Designing a minibinder for a Chloroflexota ferredoxin-type protein

The target, from a 4Fe-4S ferredoxin-type domain-containing protein of unclassified Chloroflexota: MERRYVQCDRDKCTGCMICQFICSAAKEGSFNLERSRIHVIQTAPHSVTATACQFCRNHPCIKACPRDALRTDEATHTLKLDKARCAGCGCCIEACPFGAITLDDSTKSVIVCDLCFNQGQPRCIEACPQKALSLYVSRRQQ

The starting binder, 80 residues long: AMITLLLLSNILIKRYKKSKKSYKKLKKILKKLYKFIKKNKKKSQNLIKLSIVIYKLSKKYSPKTTIKVIEIIYKTLYKK

A model of the two together, with the target as the first chain:
């Protein structure tokens, strides 16, 4: 499967945070922005975007994990966490250039976007009122 | 928290009153969402946060867009 991730058109995004609310609702059943797997980030005083895990090919988070708790799922090309190995140390969080991984204190682990793989289209894309979010397909050049 | 949602509903109904189709649709989906949140014993903070989000949507976006987003929120919560 091609590498895919949720990308944001910065020209359309207004920072309304609907994507964060819908993501936490889908994954946690609550409207807790801290539990969202997508994050609205202000990149300049009047510039915003929304960022989720981009499932990087260079895997800085996997390389940073001292317990080998993270891997790429070959079937989906998404990031998978082995909760039995994870101690919640945060090395992967510090290594991520996009700030896409969040500490989960309650389970001593981390949370990250999974593309809503068993729900069809990602809920954040469907819910964005500006249609700023889309599913980007990254193709390697030969 | 419940009072905040009722006030929000009144504001939205006033704004959408001139479109009978949008008004009926909004009233129906807000009733379902309100009932669902109460039934599932969601915390008052969830209701307040939802009310703020819906209010911000209604200020910036058309009735059609606002109703669509509210429907997606309901489907997300209802479908687990």
């Amino acid at each position: 499967m091609e590498r895919r991730y949720v990308q944001c058109d910065r020209d359309k995004c207004t920072g309304c945070m609907i994507c964060q609310f819908i993501c936490s609702a889908a994954k946690e059943g609550s409207f807790n922005l801290e539990r969202s797997r997508i994050h609205v980030i202000q990149t300049a005083p009047h510039s915003v975007t929304a960022t989720a895990c981009q499932f990087c090919r260079n895997h800085p988070c996997i390389k940073a994990c001292p317990r080998d708790a993270l891997r790429t799922d070959e079937a989906t090309h998404t990031l998978k966490l082995d909760k039995a190995r994870c101690a919640g140390c945060g090395c992967c969080i510090e290594a991520c250039p996009f700030g896409a991984i969040t500490l989960d204190d309650s389970t001593k682990s981390v949370i990250v976007c999974d593309l809503c793989f068993n729900q069809g289209q990602p809920r954040c894309i469907e819910a964005c009122p500006q249609k700023a979010l889309s599913l980007y397909v990254s193709r390697r050049q030969q | 928290a419940m009072i905040t949602l009722l006030l929000l509903s009144n504001i939205l109904i006033k704004r959408y009153k001139k479109s009978k189709k949008s008004y009926k649709k909004l009233k129906k989906i807000l009733k379902k969402l309100y009932k669902f949140i109460k039934k599932n014993k969601k915390k008052s903070q969830n209701l307040i946060k939802l009310s703020i989000v819906i209010y911000k949507l209604s200020k910036k976006y058309s009735p059609k867009t606002t109703i669509k987003v509210i429907e997606i929120i309901y489907k997300t919560l209802y479908k687990k």

The site centers on a hydrophobic patch formed by the target's helical I18, F21, I22 and A25 and its loop residue F31. Target N32 lies at one edge, with E126, A127, P129 and Q130 along another. The binder meets this surface with helices 3 and 4 and their neighboring loops.

All structures and outcomes here are computed rather than measured, with each mutation's effect inferred from how a model rates the predicted interface. Each trial mutates the best binder so far, called the template.

1. Problem: What does K42S+L57W do to the starting design? Solution: It gives a predicted loss. Binder K42 only grazes target G29, while L57 rests against target I18 and P129. The variant cannot be placed reliably. Tryptophan may be too bulky for the leucine's space, though its effect is not isolated.

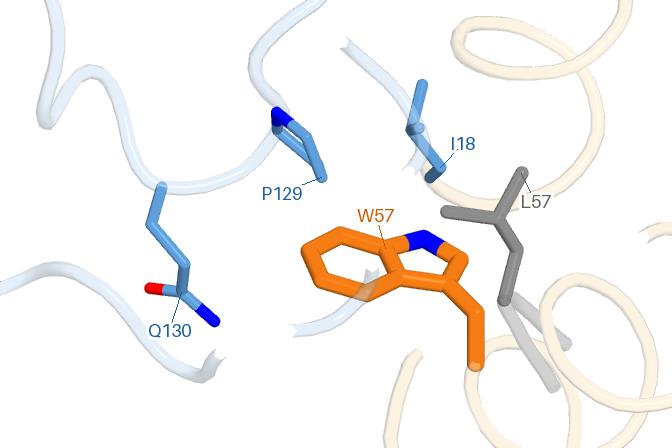
L57W is shown by target I18, P129 and Q130, with the old side chain gray, the new one orange and target residues blue. Each close-up shows one of several predicted models, with close polar atoms joined by dashes; the text counts only contacts that most of the models share.

2. Problem: How does K42S+V53Y fare? Solution: The modelled interface deteriorates sharply. In the template, V53 of helix 3 fits against target I18 and F21; the variant has no dependable binding geometry. Since K42S is shared with trial 1, tyrosine at 53 appears more disruptive than tryptophan at 57, perhaps by crowding the patch's center.

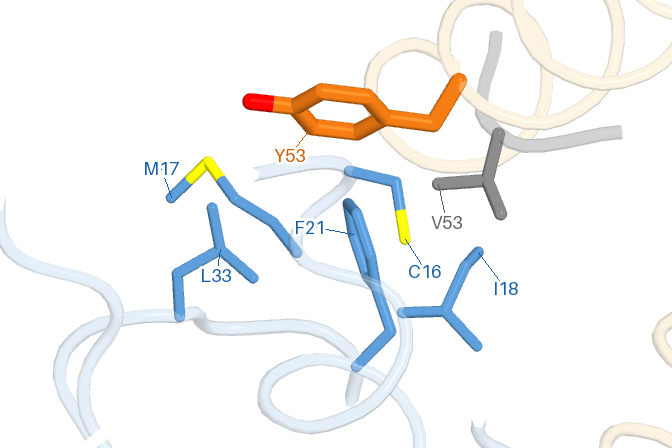
V53Y is shown with target M17, I18 and F21.

3. Problem: What follows from I72V+I73M in helix 4? Solution: A predicted gain makes this the new template. V72 keeps target E126 and A127 but releases I22, while flexible M73 retains target I22 and F31. Binder N46 gains a hydrogen bond to target N32, and binder K75 forms a salt bridge with target E126, though it also nears the target's like-charged R123. These polar contacts may help, but neither mutation can take sole credit.

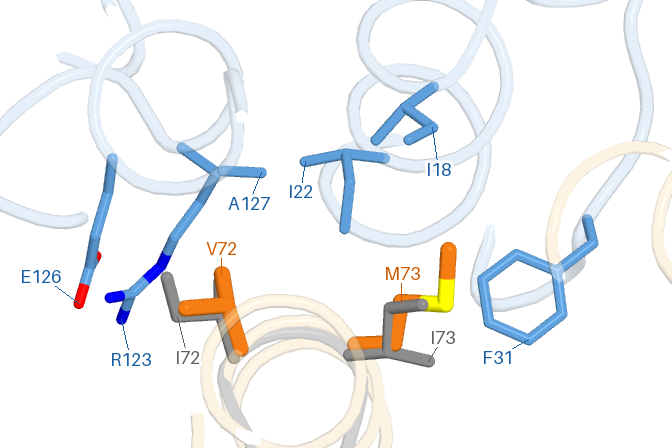
I72V+I73M is shown with target I22, F31, E126 and A127.

4. Problem: Does N40F+L57V change the prediction? Solution: It is essentially unchanged, and the template stays. F40 in helix 2 reaches target S30, where asparagine had no lasting contact, and V57 still meets target I18 and P129. A smaller aliphatic residue seems tolerable at 57, unless the two effects cancel.

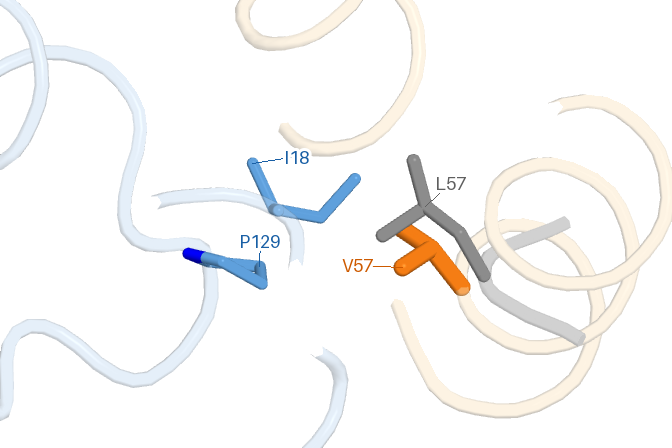
L57V is shown beside target I18 and P129.

5. Problem: What happens with M73P+L77A? Solution: The calculation strongly disfavors it. Template M73 covers target I22 and F31, and L77 covers target A25, G29 and F31. The variant's placement is uncertain. Proline probably distorts helix 4, while alanine removes much of a hydrophobic side chain.

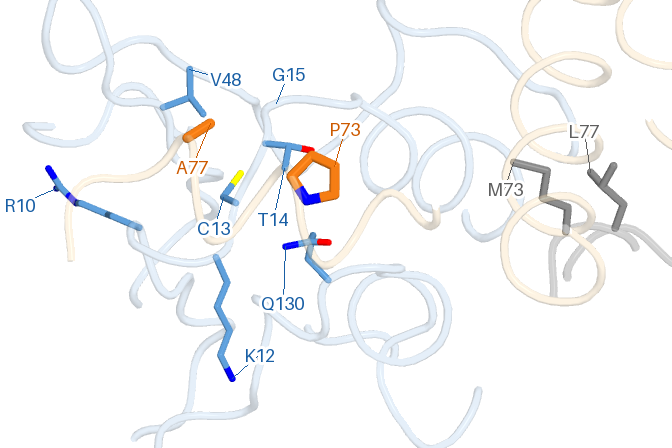
M73P+L77A, overlaid on the template's pose, is shown with target R10, K12, T14 and Q130.

6. Problem: How does N46Q+L57Y compare? Solution: It is a much poorer predicted binder. The template's loop residue N46 hydrogen-bonds to target N32 and the backbone of L33. With no trustworthy model of the new contacts, we can only infer that glutamine overreaches these partners or that tyrosine crowds target I18 and P129.

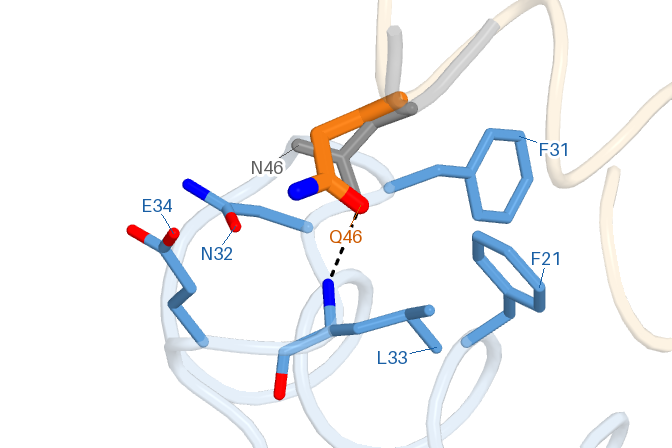
N46Q is shown near target F31, N32 and L33.

7. Problem: And N46D+L57Q, at the same positions? Solution: The predicted loss is large, and no clear binding mode emerges. Aspartate lacks the amide hydrogens that asparagine can donate to a backbone carbonyl, and glutamine brings polarity to a position facing the target's nonpolar I18 and P129. Either could be responsible.

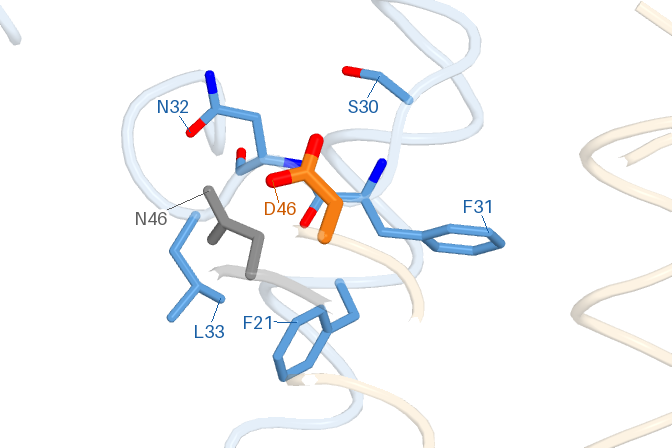
N46D is shown near target F31, N32 and L33.

8. Problem: What comes of S22T+M73I? Solution: The calculation rates it about level, so the template stands. Binder position 22 makes no lasting contact either way. I73 touches target F21 and I22, where methionine touched I22 and F31, and binder K49 replaces N46 in bonding to target N32. This suggests that methionine alone does not explain trial 3.

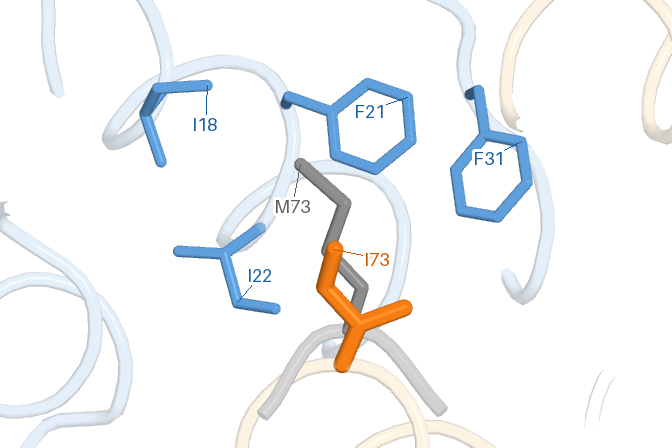
M73I is shown among target I18, F21, I22 and F31.

9. Problem: What is the effect of K60R+M73F? Solution: The modelled interface improves, and this becomes the template. F73 keeps target I22 and F31 and adds I18 and F21, whereas binder R60 merely brushes target T14. Binder Q45 now hydrogen-bonds through its backbone to target N32. A ring spanning the hydrophobic patch is the likeliest explanation, although the mutations are not separated.

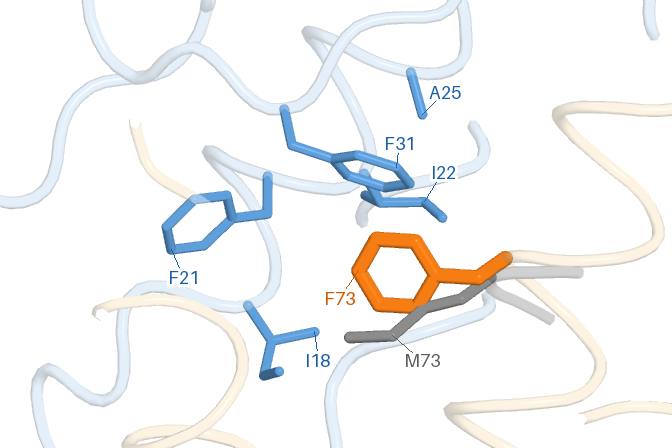
M73F is shown among target I18, F21, I22 and F31.

10. Problem: Where does L50F+L57Q in helix 3 lead? Solution: It leads to a large predicted loss. F50 meets target F21 and F31 as leucine did, and Q57 keeps target P129 and adds I18, so the contacts alone do not explain it. Burying a polar amide against nonpolar residues may be costly, which would also fit trial 7.

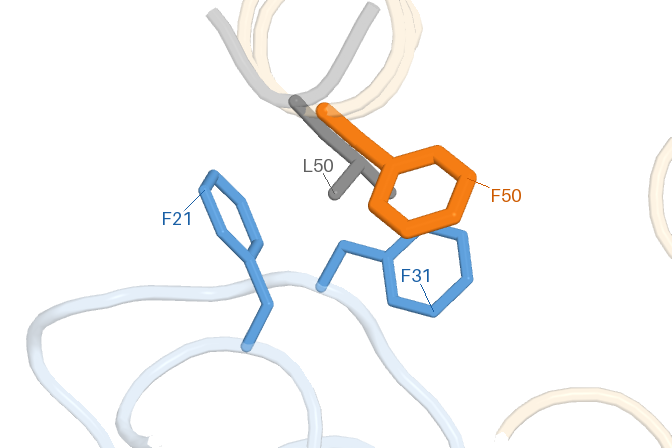
L50F is shown beside target F21 and F31.

11. Problem: What about L50A+L77K? Solution: It is heavily disfavored by the calculation. Both template leucines contact target F31, and the variant finds no convincing position. Alanine presumably leaves a gap, while lysine brings a charge toward target A25, G29 and F31.

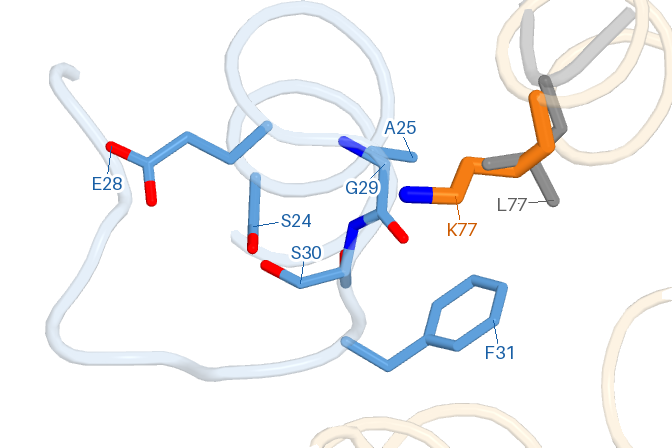
L77K, overlaid on the template's pose, is shown with target A25, G29 and F31.

12. Problem: How does N46D+F73I turn out? Solution: It is a poorer predicted binder. I73 keeps target F21 and I22 but loses I18 and F31. D46 bonds to the target's F31 backbone but gives up asparagine's contacts with F21, N32 and L33. Binder K49 gains hydrogen bonds to target F31 and N32, apparently too little to compensate.

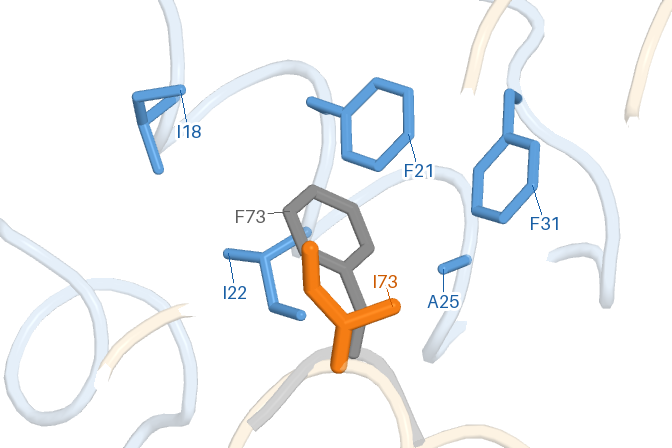
F73I is shown among target I18, F21, I22 and F31.

13. Problem: What does K49F+L50N bring? Solution: The modelled interface deteriorates badly. Template K49 lies along target M17 and F21, and L50 against target F21 and F31. The new contacts cannot be read with confidence. Asparagine probably suits those aromatic rings poorly, and a rigid ring at 49 may not fit where lysine does.

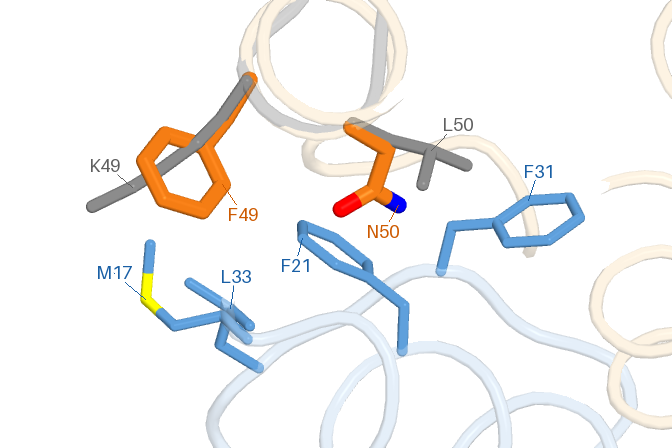
K49F+L50N, overlaid on the template's pose, is shown with target M17, F21, F31 and L33.

14. Problem: How is T65R+L77I in helix 4 received? Solution: It is a far poorer predicted binder. R65 stays against target P129 and adds a hydrogen bond to its backbone. However, I77 keeps only target F31, losing A25 and G29, and binder Q45 leaves target N32. Leucine's shape may matter more than the added bond, though arginine could carry its own cost.

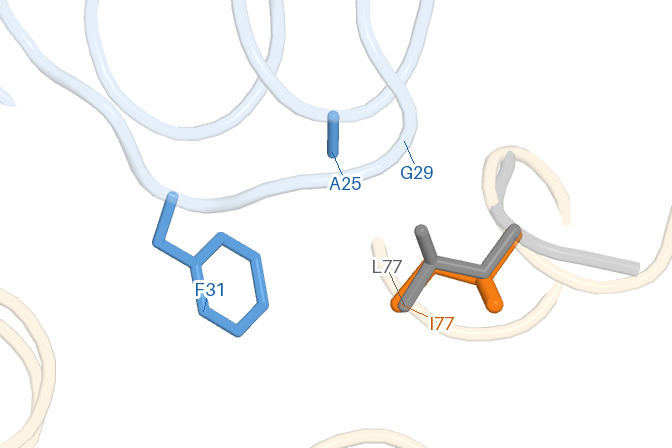
L77I is shown with target A25, G29 and F31.

15. Problem: What results from L50F+K79Q? Solution: The calculation favors it, making it the template. F50 retains target F21 and F31, binder V53 regains target F21, and loop position 79 has no lasting contact before or after. Closer aromatic packing is plausible, but removing a positive charge may also contribute. The result points to L57Q as the likely liability in trial 10.

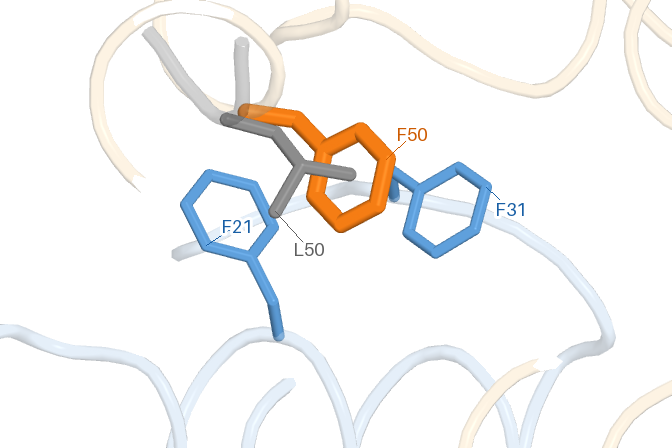
L50F is shown with target F21 and F31.

16. Problem: What does F50L+Y61S do? Solution: It produces a steep predicted loss. L50 still meets target F21 and F31. Loop residue Y61 lies against target P129 and Q130 and hydrogen-bonds to Q130, which serine scarcely reaches. Binder K43, S44 and Q45 also lose hydrogen bonds to target F31 or N32. Losing tyrosine's reach probably compounds the reversal at 50.

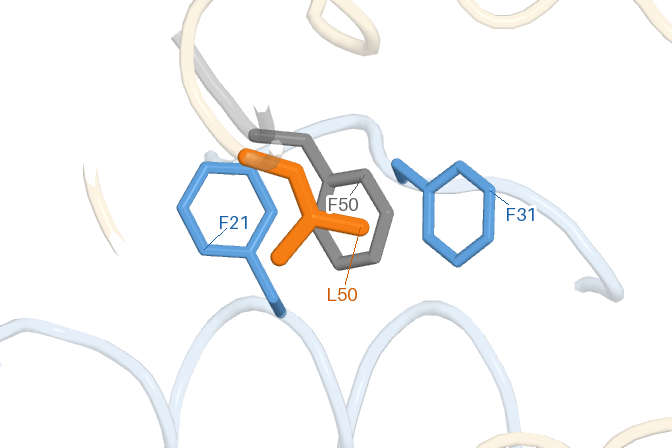
F50L is shown with target F21 and F31.

The best design comes from trial 15. It carries L50F+K60R+I72V+I73F+K79Q and is a far better predicted binder than the start.

Its sequence: AMITLLLLSNILIKRYKKSKKSYKKLKKILKKLYKFIKKNKKKSQNLIKFSIVIYKLSKRYSPKTTIKVIEVFYKTLYQK

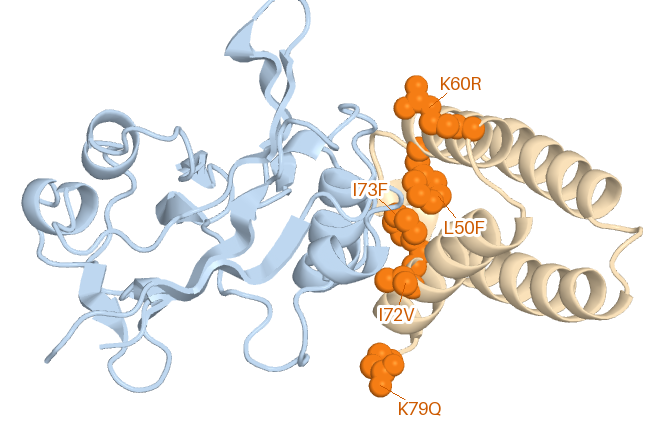
The whole final complex has the target in pale blue, the binder in pale orange and the side chains that differ from the start as orange spheres.

The predictions favor a binder that covers target I18, F21, I22 and F31 with phenylalanines at 50 and 73, beside a compact valine at 53. They favor leucine at 77 to reach target A25 and G29, and a modest aliphatic residue at 57 against target P129. At the rim, the preferred design uses N46 to bond with the backbone of target F31 and L33, Y61 to engage target P129 and Q130, and V72 and K75 to meet target E126.

Because the mutations come in pairs, individual preferences remain inferences. The calculations weigh against large rings at 53 or 57, polar residues at 50 or 57, proline at 73, and the tested replacements for N46, Y61 and L77.